An antibody Fv against a DUF4936 family protein

The binder covered a mostly helical face of a DUF4936 family protein from Undibacterium. A long helix displayed arginines among nonpolar and aromatic side chains, flanked by other helical residues and a loop leading into a strand.

Target sequence: MDCYIYYKAPEASSRQVQVCVQRLFRYLLDHHAVMNNAPLQMPILQRRPESEHGVQTWMEVYRNIPENFAHLAQDAAIASGIIEFLVGDRRLEYFIDADGN

Starting design: VH: QVQLPESGPRLVKPSETLSLTCSVSGELRIQLLELDTWIRQHPGKGLEWIGNIYDDGLAIYSPSLKTRLTISIDTSKNQFYLRLNSATAADTAVYYCARVPDLADYDDIGDDGLNVWGQGTTVTVSS VL: DIVMTQSPLSLPVTPGEPASISCRSSQSLDLSEGFVVLDWYLQKPGQSPQLLIYLASYRASGVPDRFSGSGSGTYFTLKISRVEAEDVGVYYCMQSLQAPYTFGQGTKVEIK

In silico complex, binder last:
Amino acid sequence: MDCYIYYKAPEASSRQVQVCVQRLFRYLLDHHAVMNNAPLQMPILQRRPESEHGVQTWMEVYRNIPENFAHLAQDAAIASGIIEFLVGDRRLEYFIDADGN
Amino acid sequence: QVQLPESGPRLVKPSETLSLTCSVSGELRIQLLELDTWIRQHPGKGLEWIGNIYDDGLAIYSPSLKTRLTISIDTSKNQFYLRLNSATAADTAVYYCARVPDLADYDDIGDDGLNVWGQGTTVTVSS
Amino acid sequence: DIVMTQSPLSLPVTPGEPASISCRSSQSLDLSEGFVVLDWYLQKPGQSPQLLIYLASYRASGVPDRFSGSGSGTYFTLKISRVEAEDVGVYYCMQSLQAPYTFGQGTKVEIK
């Protein structure tokens, strides 16, 4: 099961988003490795190439997530400080591979 | 400005425990993910990350030291600690503490990376 | 473990001229295209290391704009547009993408 987390932020805040996400990813990797005896797959941060009225759309990609991932990811996002730079909500969606994985 | 003085015995006998304290002073922003880090540098050599700790007590260790290494934190004293058991001459180094993030501004995230460093303390492991 | 390899290891420079230091990682440091988890540090003689560049290309606060960082994937460059005498010391690249966090061997910059 994969998790996609996406949100919008002003283009002027691009540095702050990247700093917060690096902190967020490191926190998640470190805490997952200790809690689950197996490493989390390296998460990926993506961005749409175009901005809309000075606002960029960002996406965090998490592959093969554990149970209770959403709770850990939300707590880490709040603690990272990223919420203050967002336009609107931080949205989360779950996906599996087309073959049921 | 945040300061990270290291303290502890500068001379350690072989087989004994190397123990260091990093004291954090200055104004801190506690709402951010803080990462307290130990780095060492052998004489005439480069930098080596040895471990870090989050303020919830979760510690991550260098694999080469993991079996001998304990890092701990006391947030009420603004201190974090290094214990390296069974010291040998190979543990002779300058030991630094460092921190991510810094306290550059109340309303900004600051820079990423090891932005605040202690002055370093030389520890010699010798008979 | 991600191995970080710097080149050159020794860099004699003439003040006023440009300088360039390379860093290679044994695997990609990209979290995404254009989002690279690589830092650069300077250790001046007798001093603690200081942060110069983070996320491959952002200058740390107080770092002069003659310093710039670039690169992605497994190849990274620190450039000094006009070297000054105060720029002497050992430069380290570091990955903080995944533990164990690792430094390059260092590049010693000195005035010739």

Binder residues carry H: or L: for the heavy or light chain, numbered sequentially along each; target residues have no prefix. All structures here were computed, so every binding effect is a prediction rather than a measurement.

The first step was H:L32Y+H:Y54N+L:F35L. H:L32 had grazed R23, A79 and S80; H:Y54, in CDR-H2, lay against Y27, D30 and H31, hydrogen bonding to D30; L:F35, in CDR-L1, covered Q18, V21, Q22 and L45. With these edits in place, predicted binding was far worse. No reliable pose emerged. Losing aromatic surface may have hurt, but no edit could be singled out.

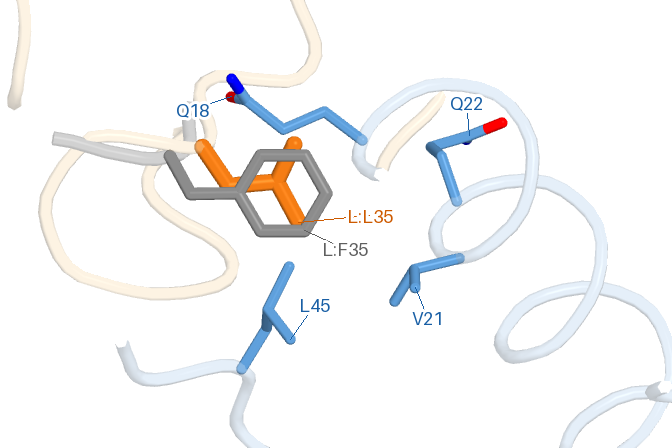
L:F35L beside Q18, V21, Q22 and L45, with the old side chain gray, the new one orange and target residues blue. Throughout, dashed lines are the polar contacts of just the one model drawn; some don't hold up in repeat predictions, and the text doesn't count them.

H:L58V shortened a CDR-H2 leucine touching D30, H31 and V34. Binding was expected to stay about the same. Valine kept H31 and V34, suggesting that the leucine's reach to D30 was dispensable.

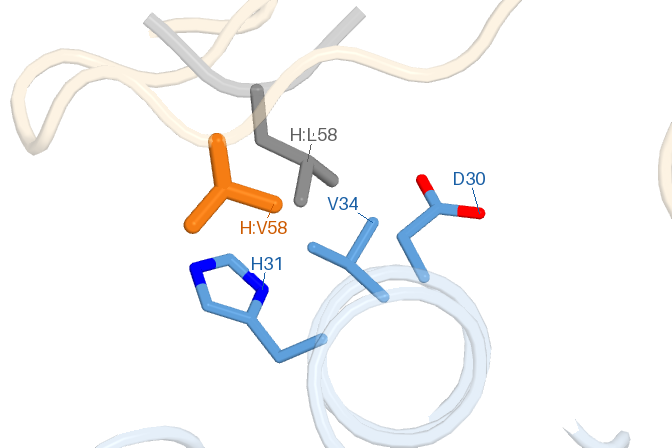
H:L58V with D30, H31 and V34.

H:L35V+H:L58F+L:S96R changed that leucine again, along with H:L35, which rested against R26, and L:S96, which skimmed Q22 and R26. Predicted binding declined. Phenylalanine kept the leucine's partners, but valine withdrew from R26 and the new arginine approached it, so poorer packing and charge repulsion were both plausible causes.

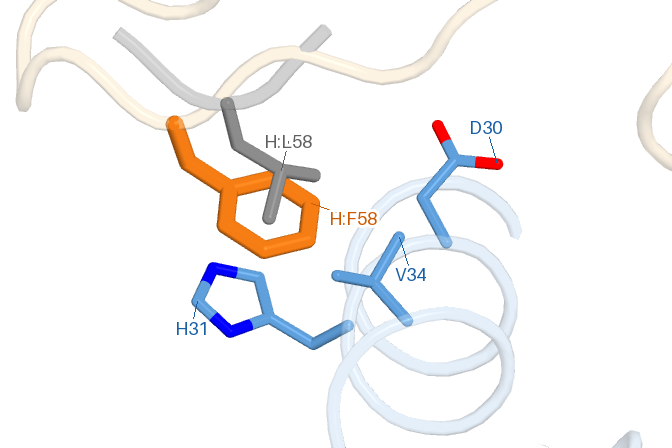
H:L58F with D30, H31 and V34.

H:P101G replaced a CDR-H3 proline that only brushed R23. According to the model, it increased binding, and this became the working design. Glycine itself added no contact, but H:D102 formed a salt bridge with R23, H:D112 gained one with R26, and H:Y54 bonded to the R26 backbone. A more flexible loop probably let the aspartates reach the arginines.

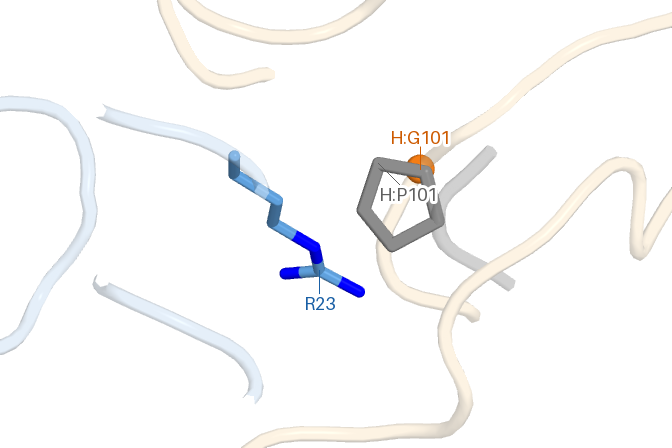
H:P101G near R23.

L:L31F enlarged a CDR-L1 leucine lying against F25 and M42. This variant was predicted to engage the target about as tightly as the working design. The ring also reached L29 and P43, but hydrogen bonds from H:Y54 to R26 and H:D56 to H31 disappeared, perhaps offsetting the gain.

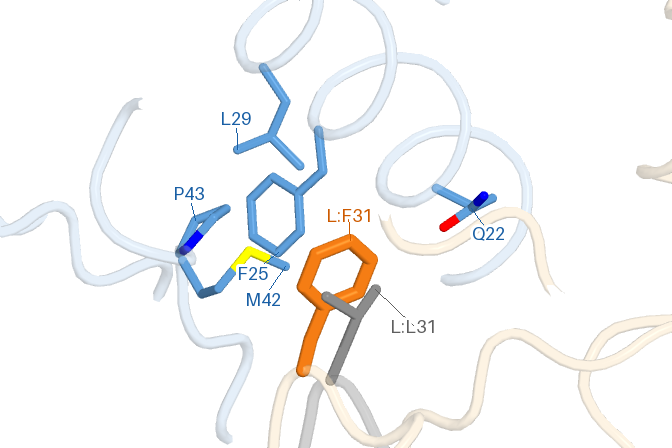
L:L31F among F25, L29, M42 and P43.

L:S96T added a methyl group to a CDR-L3 serine at the fringe of Q22. The computed verdict was little change in binding. Threonine only skimmed Q22 and R26, apparently too distant to contribute.

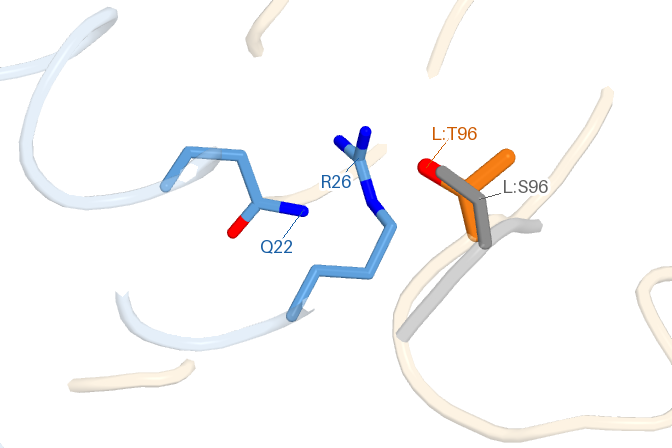
L:S96T near Q22 and R26.

H:Y54K+H:D102S+L:L55Y altered the tyrosine spanning R26, Y27, D30 and H31, the aspartate paired with R23, and a CDR-L2 leucine against Q18, V19 and Q22. The resulting binder was predicted to bind far worse. It could not be placed reliably, leaving the cause open, although H:Y54 had again been replaced.

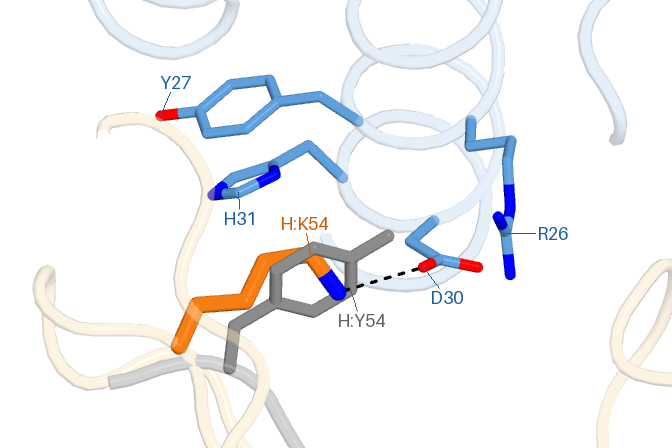
H:Y54K with R26, Y27, D30 and H31.

Next came H:I60K+H:G110R+L:L31N. H:I60 had touched D30, the H:G110 backbone had bonded to R15, and L:L31 had met F25 and M42. Binding was expected to weaken greatly. Lysine formed a salt bridge with D30 and arginine with E84, but that arginine also sat near R23, and asparagine traded nonpolar contacts for a bond to Q22. Repulsion and lost packing may have outweighed the new pairs.

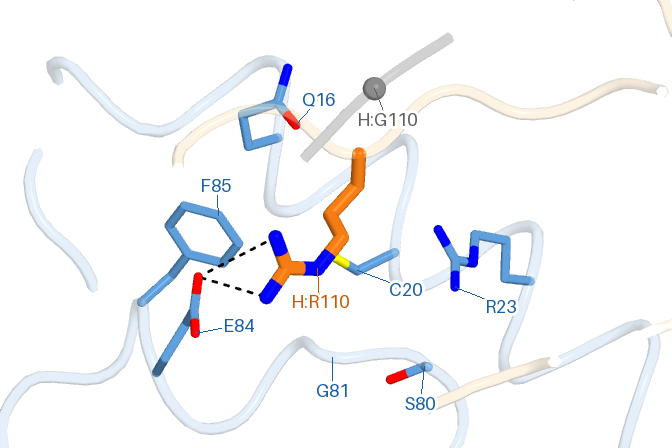
H:G110R among Q16, C20, R23, E84 and F85.

H:Y54D+H:L58R+H:D102E put charges in place of the tyrosine and leucine around D30 and H31, and lengthened the aspartate facing R23. Modelled binding fell sharply, with no trustworthy pose. Every design lacking H:Y54 had fared this way, suggesting that its ring mattered, though it was never edited alone.

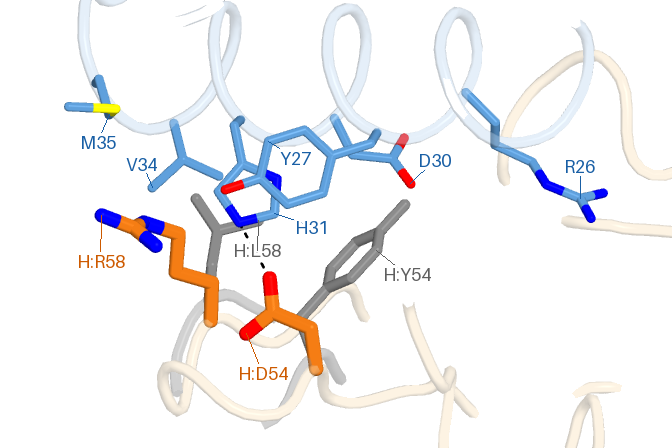
H:Y54D+H:L58R beside Y27, D30, H31 and V34.

In H:I109V+L:G34E+L:Y101H, the CDR-H3 isoleucine had nestled against Q16, V19, C20 and F85, while L:G34 grazed Q18 and L:Y101 grazed R26 and D30. The model left binding essentially unaffected. Valine preserved that packing, so the patch seemed to accept a smaller nonpolar residue. The glutamate paired with R47 without evident net benefit.

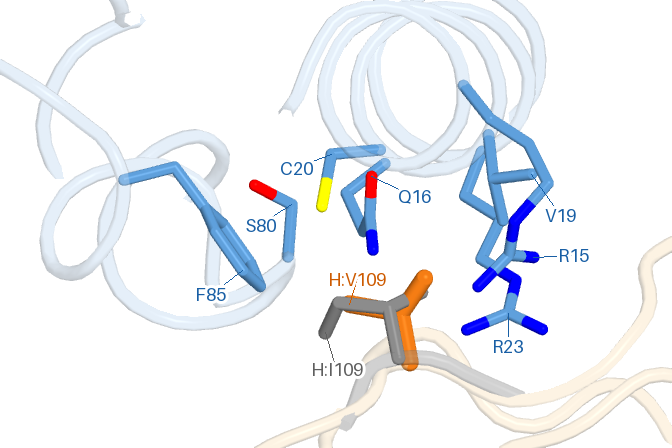
H:I109V against Q16, V19, C20 and F85.

H:L58I+H:D108G+L:F35E changed the leucine beside D30, H31 and V34, an aspartate bonded to Q16, and the phenylalanine over Q18, V21, Q22, F25 and L45. Predicted binding matched the working design's. This was surprising, since glutamate retained only Q18 and glycine made no steady contact. H:D107 engaged R15 and Q16, possibly compensating.

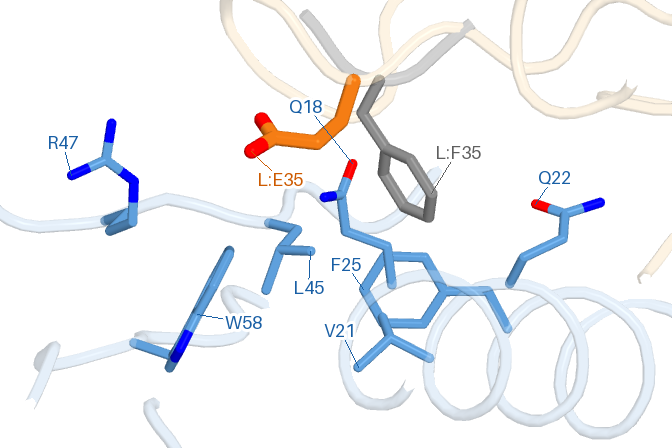
L:F35E near Q18, V21, Q22, F25 and L45.

H:D55Y+H:Y106R+L:S32G replaced heavy-chain residues with no lasting target contact and a CDR-L1 serine bonded to the L45 backbone. The prediction was better binding, and these edits joined the working design. H:Y55 stayed clear of the target and H:R106 only brushed E84. However, L:L31 now bonded backbone to backbone with L45, and H:D56 and H:L58 settled against Y27, while bonds to R26 and H31 were lost. Glycine may have let its loop meet the strand, but credit belonged to the combination.

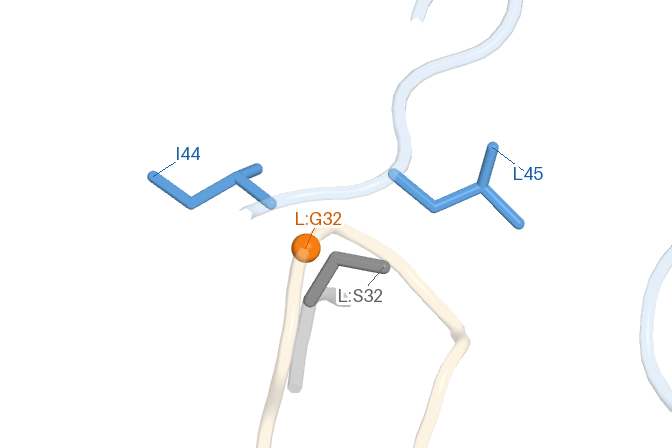
L:S32G beside I44 and L45.

L:L31F was then retried, with the leucine now holding L45 as well as F25 and M42. The binder again plausibly bound about the same in the model. The ring kept the backbone bond and added L29 and P43, so extra bulk seemed tolerated but unrewarded.

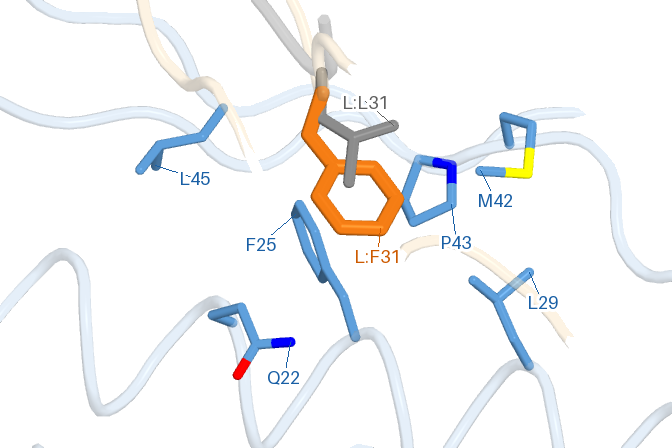
L:L31F with F25, L29, M42, P43 and L45.

H:D102S, now alone, removed the aspartate bridging to R23. Binding was expected to remain similar. Serine made no steady contact, but H:D112 still paired with R23, probably making the lost bridge redundant. This edit was thus an unlikely sole cause of the earlier collapse.

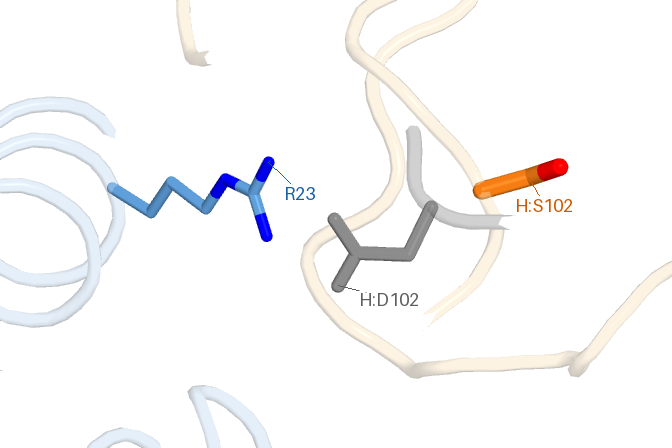
H:D102S near R23.

H:V100E placed an acid where a CDR-H3 valine had skimmed R23 and R26. Computed binding held steady. Glutamate bridged to both arginines, while H:D102 lost R23 and H:D112 lost R26. The acids apparently competed for the same partners.

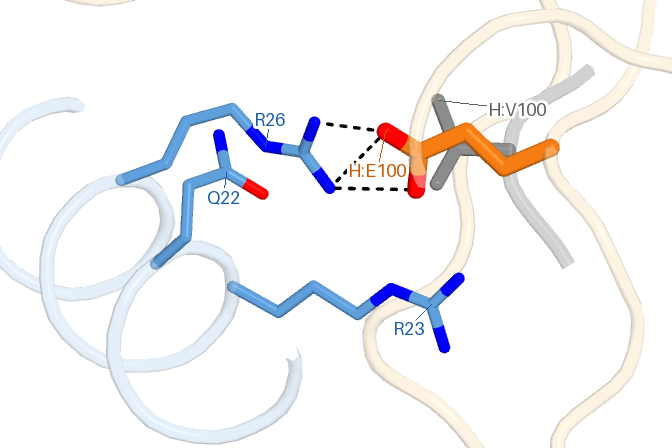
H:V100E with R23 and R26.

H:L35H+H:G101L+L:L55D replaced the leucine against R26, the glycine near R23, and the leucine over Q18, V19 and Q22. According to the model, binding decreased. Aspartate paired with R15 and bonded to Q22, but gave up V19, and H:D108 lost its own bridge to R15. Histidine hardly reached R26, and H:L101 made no steady contact. Lost packing or reduced loop freedom could have been responsible.

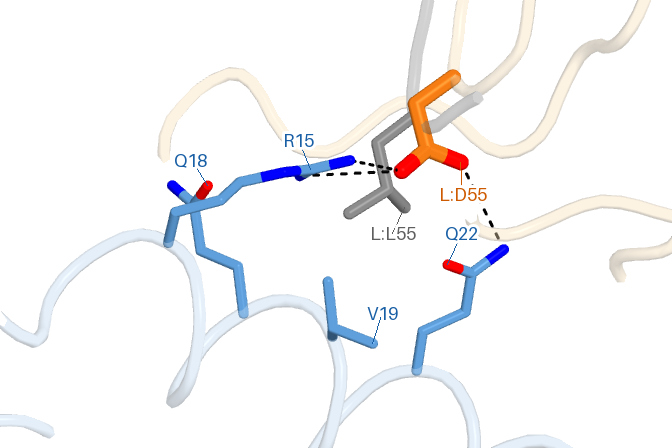
L:L55D with R15, Q18, V19 and Q22.

H:Q31L changed a CDR-H1 glutamine on the margin of R23 and A79. The variant was predicted to bind about as tightly as the working design. Leucine merely brushed A79, probably too peripheral to matter.

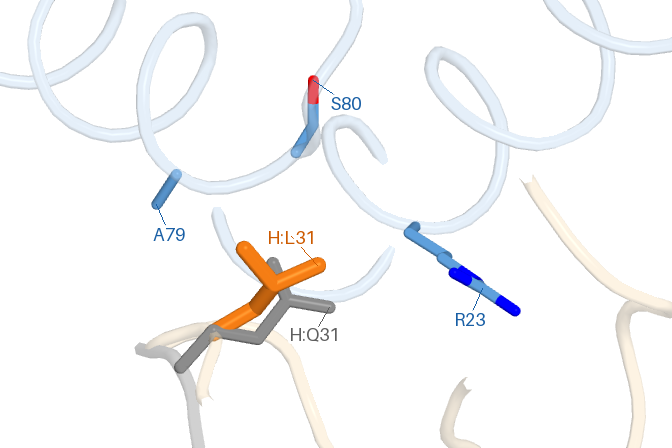
H:Q31L near R23, A79 and S80.

The best design therefore carried H:D55Y+H:P101G+H:Y106R+L:S32G. It was predicted to bind far better than the start, with a confidently modelled interface.

Final design: VH: QVQLPESGPRLVKPSETLSLTCSVSGELRIQLLELDTWIRQHPGKGLEWIGNIYYDGLAIYSPSLKTRLTISIDTSKNQFYLRLNSATAADTAVYYCARVGDLADRDDIGDDGLNVWGQGTTVTVSS VL: DIVMTQSPLSLPVTPGEPASISCRSSQSLDLGEGFVVLDWYLQKPGQSPQLLIYLASYRASGVPDRFSGSGSGTYFTLKISRVEAEDVGVYYCMQSLQAPYTFGQGTKVEIK

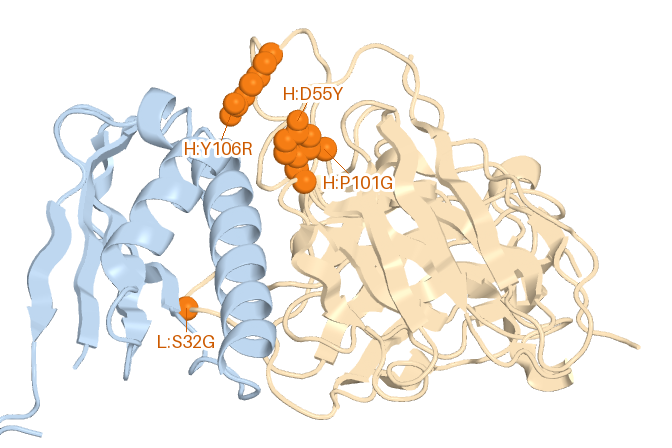
The final complex, with the target pale blue, the binder pale orange and side chains differing from the start as orange spheres.

Overall, the predictions favored acidic CDR-H3 residues facing the target's arginines: H:D108 at R15 and H:D112 at R23 and R26, with no reward for another acid nearby. Around these, they favored tyrosine at H:54 against Y27 and D30, an aliphatic residue at H:58 by H31 and V34, a branched nonpolar residue at H:109 over V19, C20 and F85, and leucine or phenylalanine at L:31 against F25 and M42. Leucines at H:35 and L:55 appeared worth keeping, while H:L33, against R23, Y27, A79 and S80, went untested.

The predictions also favored glycine at H:101 and, in combination, at L:32, apparently because they helped neighbors reach the target. On evidence from combined edits, they argued against replacing H:Y54, placing arginine close to R23 or R26, and giving up nonpolar packing at L:31 or L:55 for polar contacts.